Designing a nanobody against ketosteroid isomerase

A glutamate, with an aspartate beside it, puts negative charge on a helical surface of ketosteroid isomerase from Pseudonocardiaceae, the target here. All structures and effects on binding described below come from computational prediction, not laboratory testing.

Target sequence: MTDTATRSAVGIVEDGYAAFLRGDIPALLALLDPQVSWTEAEGSAYAGTFVGHDALVQGVFLPLGEDWESFTPVPAEFFHCGGTVIAVGAFEGTHRSTGASMTSRFAHLFRLRDGRIVEFESINDTYTVRAAMT

Starting nanobody: QVQLQESGGGLVQAGGSLRLSCAASGTTFKVLLMGWYRQAPGKEREFVATITNGGITKYADSVKGRFTISRDNAKNTVYLQMNSLKPEDTAVYYCAVTLETNLWPRYWGQGTQVTVSS

Predicted starting complex, target first:
């Protein structure tokens, strides 16, 4: 009744974006099921499906922190139906090595169960992100 | 509040070596990314090398093969072994770290001067 009754699916997703904005890995992982399935777009430098917290940290979050001085998801619209939240917006980021800044449009799919995110998929403009990395 | 202390800088002849170290203290959070950056007079700060908590390294092209980054996780200390030093390596070298709770903003040291004379 507590968190599940008073925290909407969109609210959980918004908390995830806030944690990501801070770069707060423990806070973000607390919103994710221990066996979360996290998929990055195939054209991404971080492409793959990562299952569980440890794989996700090693395959996505640490590489992002190493590569980018800032990497800010800015969701603009949320759609919620049947335990699925879709967030549409753009990433803004500055690459540490190149100094280049970029804005990349995204759609993020979140599936929730029992107040936890159990699946995530990023669909985004991978060309714009990769262009800033070179 | 994390504190960073760099050491190991100094004056060295071209072709020589120096080893920089930087210890992070004052935090109970895991130190995830540790790295070295440098800034020569009149230039912008530039990336030199980074190493993740798991030992994955990255280097700027200008230092590959000459510099080696390493870390001791028990001591929260990062090292930069600089070999075959050149006058263009002259700069203030800064240590930078990220914590598991602050991935994007980094904590910076005060810097240590490295001067390579010909």
């Amino acid at each position: 009744m507590t968190d599940t009754a008073t925290r909407s699916a969109v609210g959980i997703v918004e908390d995830g974006y806030a944690a990501f904005l801070r770069g707060d890995i423990p806070a973000l992982l607390a919103l994710l099921d221990p066996q979360v399935s996290w998929t990055e777009a195939e054209g991404s430098a971080y492409a793959g499906t990562f299952v569980g917290h440890d794989a996700l940290v090693q395959g996505v979050f640490l590489p992002l922190g190493e590569d980018w001085e800032s990497f800010t998801p800015v969701p603009a619209e949320f759609f919620h139906c049947g335990g699925t939240v879709i967030a549409v917006g753009a990433f803004e980021g500055t690459h540490r090595s190149t100094g280049a800044s970029m804005t990349s449009r995204f759609a993020h799919l979140f599936r929730l169960r029992d107040g936890r995110i159990v699946e995530f998929e990023s669909i985004n403009d991978t060309y714009t992100v990769r262009a800033a990395m070179t | 509040q994390v504190q960073l202390q760099e050491s190991g800088g100094g004056l060295v002849q071209a072709g020589g070596s120096l080893r920089l170290s930087c210890a992070a203290s004052g935090t109970t959070f895991k130190v995830l990314l540790m790295g070295w950056y440098r800034q020569a007079p009149g230039k912008e700060r530039e990336f030199v090398a980074t190493i993740t908590n798991g030992g994955i390294t990255k280097y700027a092209d200008s230092v590959k093969g000459r510099f080696t980054i390493s870390r001791d996780n028990a001591k929260n200390t990062v090292y930069l072994q600089m070999n075959s030093l050149k006058p263009e390596d002259t700069a203030v070298y800064y240590c930078a770290v990220t914590l598991e709770t602050n991935l994007w903003p980094r904590y910076w040291g005060q810097g240590t001067q490295v001067t390579v004379s010909s």

Numbering is sequential along each chain, rather than following an antibody scheme. Substitutions are always in the binder, and each mutant is built on and compared with the baseline, the best design so far. The starting nanobody has no reliable modelled pose.

Mutant 1. K58P replaces a CDR2 lysine whose contacts are unknown. Does predicted affinity rise or fall? Result: It falls. The pose remains uncertain, so no contact explains the loss.

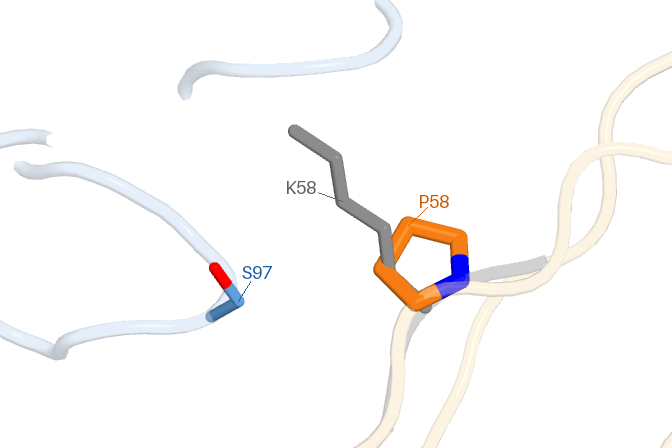
K58P near target S97, with the old binder overlaid on the new pose; close-ups show old side chains in gray, new ones in orange and target residues in blue. Dashes in these pictures mark polar contacts in a single prediction; some don't hold up in repeat predictions, and the text doesn't count them.

Mutant 2. L103V/R106Y changes two CDR3 residues with no established partners. Does it improve modelled binding, or is it a liability? Result: It is a predicted liability. With the binder still not reliably placed, the cause is unclear.

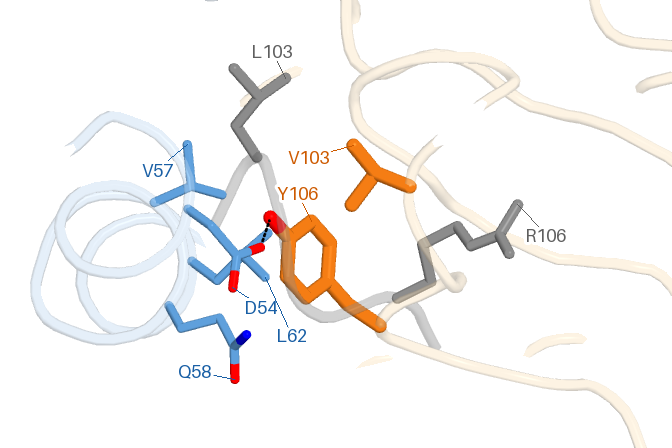
L103V/R106Y with target D54, V57, Q58 and L62, the old binder overlaid on the new pose.

Mutant 3. I56R/K58R puts arginines at two CDR2 positions whose contacts are unknown. Would it hurt predicted binding? Result: No, it should help greatly, and it becomes the baseline. A credible pose appears, with binder R56 forming a salt bridge to target E66, while binder R58 rests against E66 and pairs with both it and D67. Long, positive side chains plausibly suit this acidic patch, though neither substitution is tested alone.

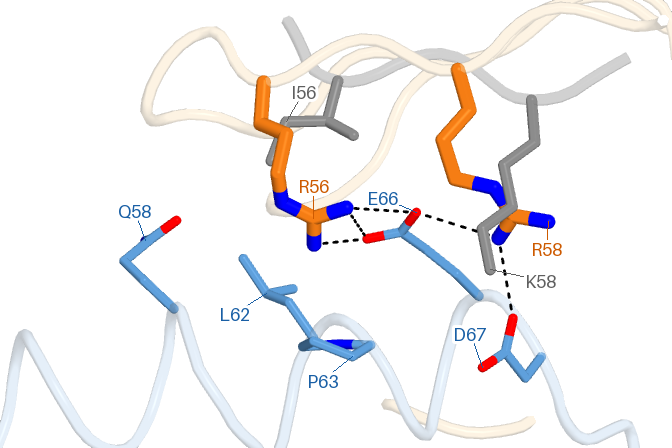
I56R/K58R with target Q58, L62, P63, E66 and D67.

Mutant 4. L33Y/T101K alters a CDR1 leucine lying against target E66 and a CDR3 threonine touching target D24 and P26. Is predicted affinity lost or gained? Result: Much is lost, along with any dependable pose. Tyrosine may be too bulky beside E66, but the lysine could equally be responsible.

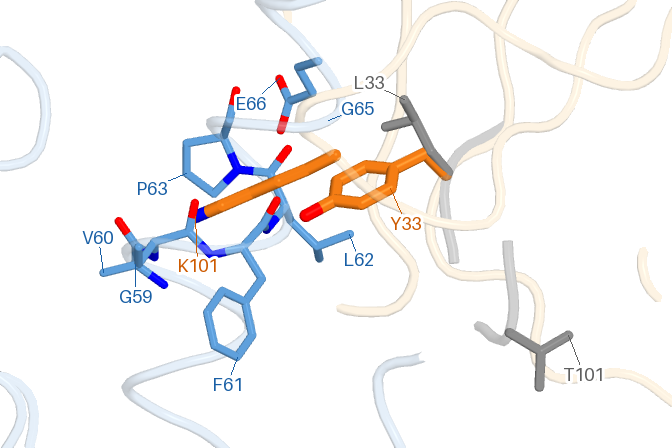
L33Y/T101K overlaid on the earlier pose, with target F61, L62, G65 and E66.

Mutant 5. T101L/L103N changes that same threonine and a leucine that nestles against target G23, F61 and G65, its backbone hydrogen-bonded to that of G23. Improvement or liability? Result: A severe predicted liability, leaving no trustworthy pose. Asparagine probably suits this nonpolar patch poorly, though T101L may contribute.

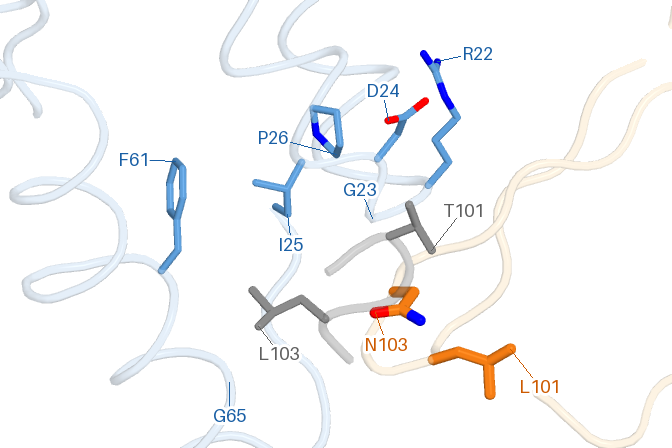
T101L/L103N with target G23, D24, P26, F61 and G65.

Mutant 6. L103Q changes only the leucine on target G23, F61 and G65. Would it hurt the binder's modelled hold? Result: Yes, it is predicted to hurt badly, and the pose becomes unreliable. This isolates binder position 103, where burying a polar amide likely costs favorable contacts with water without supplying replacements.

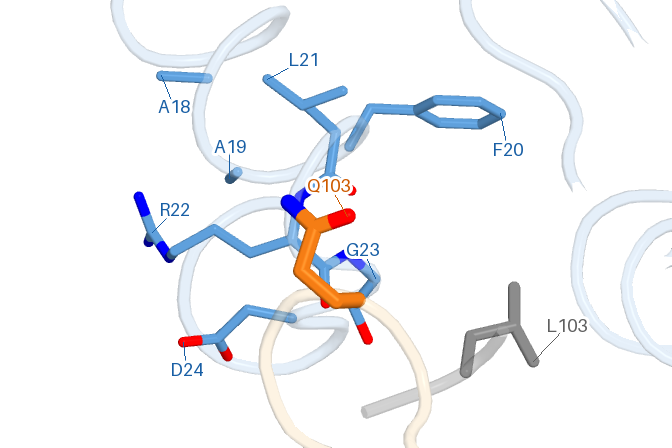
L103Q overlaid on the earlier pose, with target F20, L21, R22 and G23.

Mutant 7. F29A trims a CDR1 phenylalanine that has no consistent target contact. Does predicted affinity go down or up? Result: It goes up, and F29A is carried forward. The alanine finds no steady partner either, and binder T101 loses touch with target P26, so the contacts do not explain the gain.

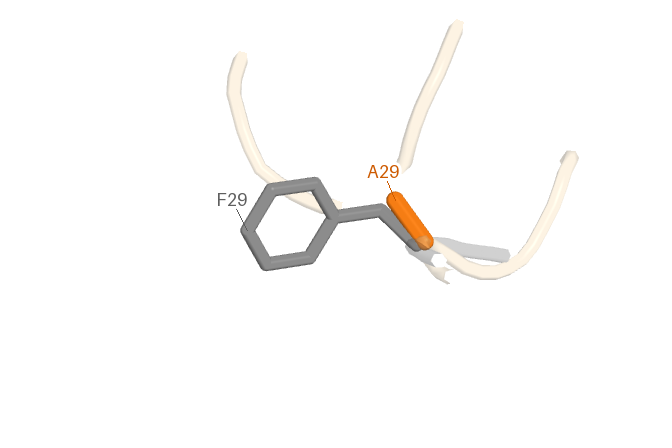
F29A, with no target residue close enough to draw.

Mutant 8. E100R/R106S changes two CDR3 charges. Binder E100 touches target P26 and shares a backbone hydrogen bond with I25. Binder R106 hydrogen-bonds to the backbone of target G65 and E66 and lies against the like-charged R96. Is the pair an asset or a liability? Result: A major predicted liability, with no convincing pose. Serine probably cannot span the arginine's contacts, but the charge reversal at 100 could also matter.

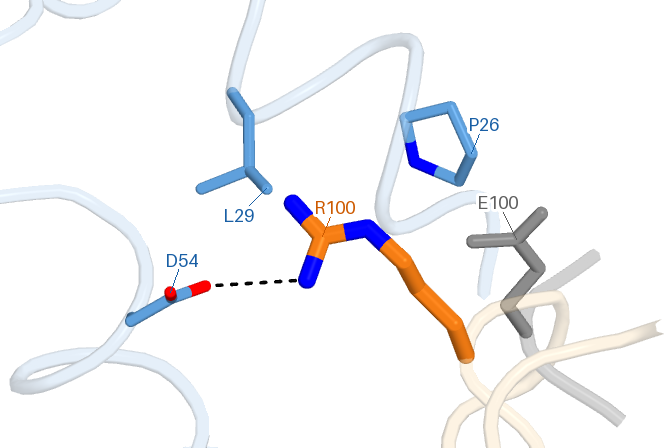
E100R with target P26, L29 and D54.

Mutant 9. E100L/L103I replaces the glutamate beside target P26 and the leucine on target G23, F61 and G65. Would modelled binding suffer? Result: Yes, heavily. Both backbone hydrogen bonds survive and both new side chains also touch target I25, but binder T52 loses its hydrogen bond to target Q58. Extra nonpolar contact apparently does not ensure a better fit.

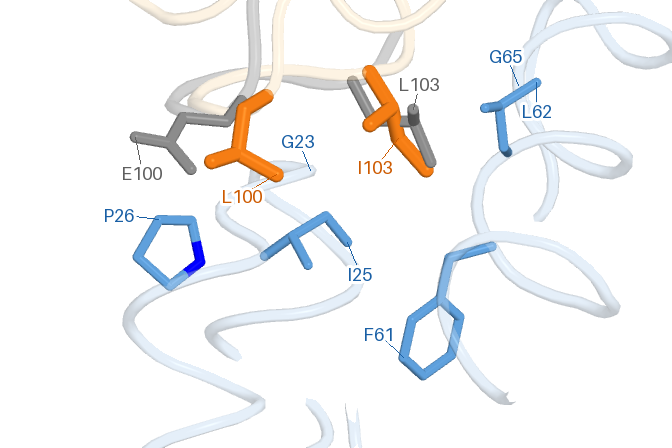
E100L/L103I with target G23, I25, P26, F61 and G65.

Mutant 10. L32R/N102V changes a CDR1 leucine resting on target L62 and a CDR3 asparagine grazing target R22 and G23. Does it lose or gain affinity? Result: It is predicted to lose affinity. The arginine still meets L62 and the valine brushes target G23 and I25, but the pose shifts. Binder Y37 gains hydrogen bonds to target E69 and R96, while binder L33 leaves target E66 and binder T52 leaves target Q58 and L62. That appears to be a poor trade.

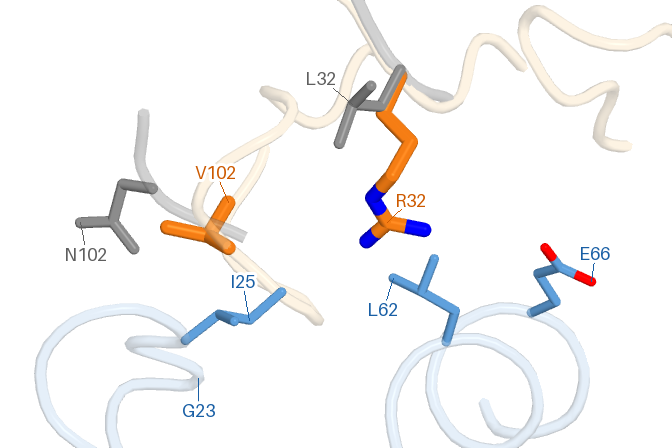
L32R/N102V with target G23, I25, L62 and E66, the old binder overlaid on the new pose.

Mutant 11. L32W/R56S enlarges the leucine on target L62 and shortens an arginine paired with target E66. Does it help or hinder? Result: It is predicted to hinder binding greatly. Tryptophan reaches L62 and E66, serine only skims E66, and the pose shifts with the same trade as in mutant 10. Both mutants enlarge binder residue 32, suggesting limited room there, and the lost salt bridge may add to the cost.

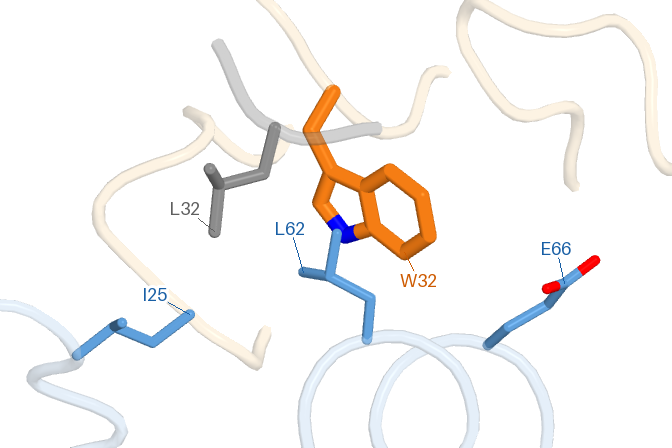
L32W with target I25, L62 and E66.

Mutant 12. L33P/R56L replaces two residues that meet target E66, one by packing and one through a salt bridge. Would it weaken the modelled interaction? Result: Yes, sharply, and no reliable pose remains. Leucine cannot pair with a charge and proline may distort CDR1, so either could be at fault.

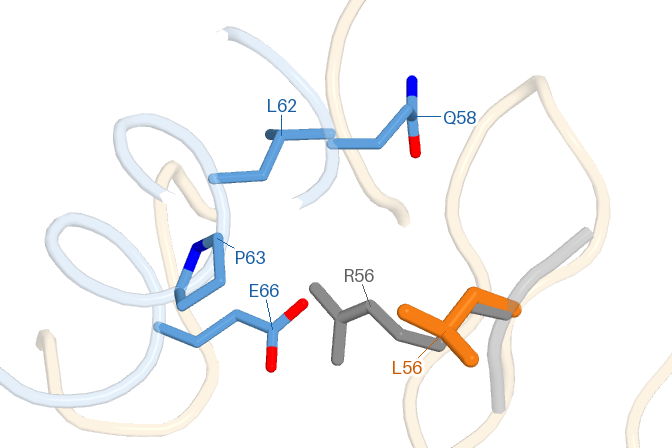
R56L overlaid on the earlier pose, with target Q58, L62, P63 and E66.

Mutant 13. L33I/P105D reshapes the leucine against target E66 and replaces a CDR3 proline with no steady partner. Is predicted affinity lower or higher? Result: Far higher, making this the new baseline. Binder I33 touches both target L62 and E66, and binder L103 now reaches L62 too. Closer nonpolar packing is a plausible reason. Binder D105 makes no lasting contact, but it could influence the loop, so the credit cannot be divided.

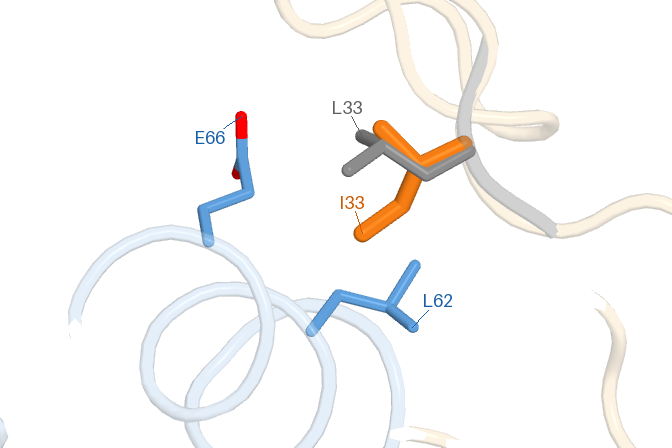
L33I with target L62 and E66.

Mutant 14. T52P/R56F alters two CDR2 residues. Binder T52 hydrogen-bonds to target Q58 and touches L62, while binder R56 now hydrogen-bonds to the Q58 backbone. Benefit or liability? Result: A predicted liability. Proline keeps the L62 contact, but phenylalanine has no steady partner and both hydrogen bonds vanish. Binder N53 switches to bonding target Q58 through backbone, and binder L103 leaves L62. Removing the polar side chains likely loosens CDR2.

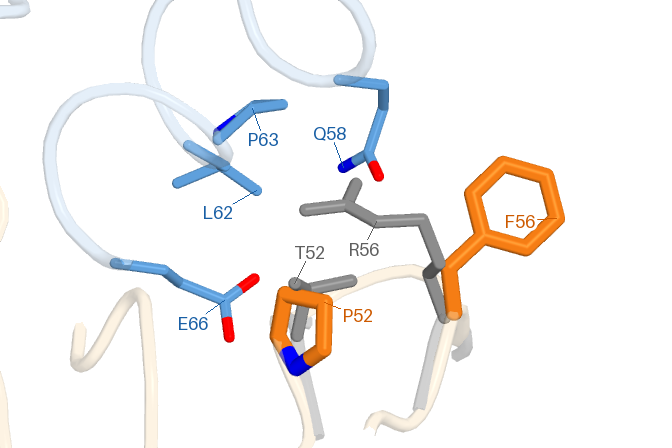
T52P/R56F with target Q58, L62, P63 and E66.

Mutant 15. N102Q/R106E lengthens the asparagine brushing target R22 and G23 and reverses the charge lying against target R96. Would it hurt? Result: Yes, predicted binding drops steeply. Binder E106 forms a salt bridge with R96, binder Q102 gains a backbone hydrogen bond to G23, and binder T101 regains target P26. However, binder T50, T52 and L103 lose their links to target E66, Q58 and L62, respectively. Those losses seem to outweigh the new charge pair.

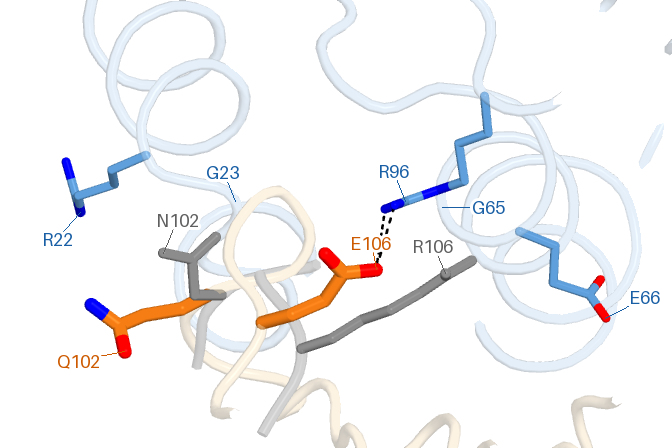
N102Q/R106E with target R22, G23, G65, E66 and R96.

Mutant 16. L103G removes the side chain covering target G23, I25, F61, L62 and G65. Is affinity expected to fall or rise? Result: It falls. Of this residue's contacts, only the backbone hydrogen bond to G23 remains. Binder W104 gains target F61 but loses its contact with L64 and its bond to the L21 backbone. The leucine probably both fills the patch and positions its neighbor.

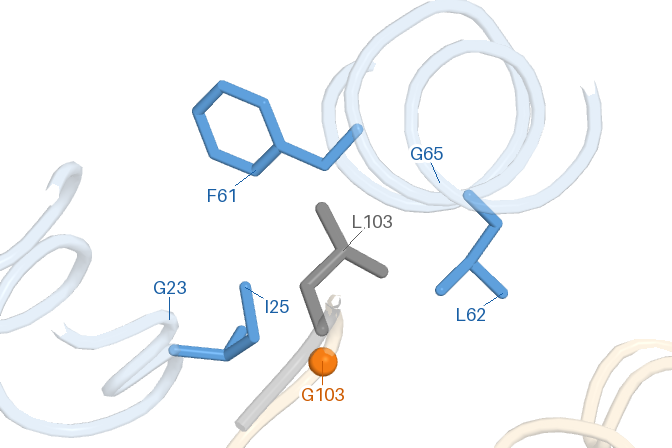
L103G with target G23, I25, F61, L62 and G65.

The best design is mutant 13, which carries F29A/L33I/I56R/K58R/P105D. It has a confident modelled interface and is predicted to bind far better than the starting nanobody.

Final nanobody: QVQLQESGGGLVQAGGSLRLSCAASGTTAKVLIMGWYRQAPGKEREFVATITNGGRTRYADSVKGRFTISRDNAKNTVYLQMNSLKPEDTAVYYCAVTLETNLWDRYWGQGTQVTVSS

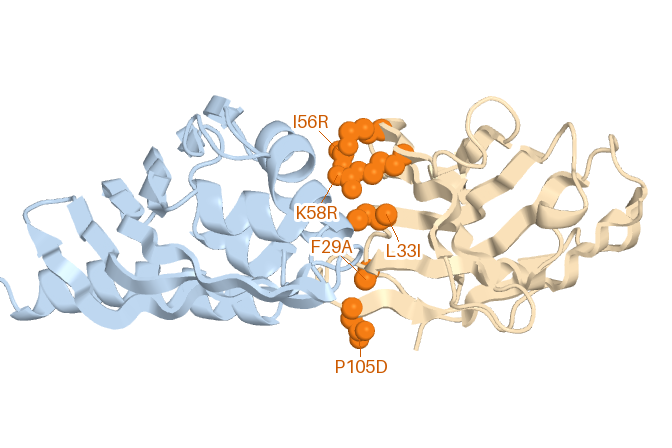
The final complex, with the target pale blue, the binder pale orange and side chains that differ from the start as orange spheres.

For this target, the predictions favor a nonpolar core with polar contacts alongside. In CDR3, that means leucine at binder position 103, over target I25, F61 and L62, and backbone hydrogen bonds from binder 100 and 103 to target I25 and G23. Binder W104, never substituted, adds packing against target F20, L64 and F71. In CDR1, the predictions favor medium-sized aliphatic residues, L32 and I33, against target L62, and alanine at 29 for reasons that remain unclear.

In CDR2, they favor arginine at 58 for target E66 and D67, with binder T50 hydrogen-bonding to E66 and binder T52, N53 and R56 to target Q58. They disfavor glutamine or glycine at 103. Less certainly, because these changes come in pairs, they disfavor larger residues at 32, proline or tyrosine at 33, and replacing E100, R56 or R106, even when a replacement creates an attractive salt bridge.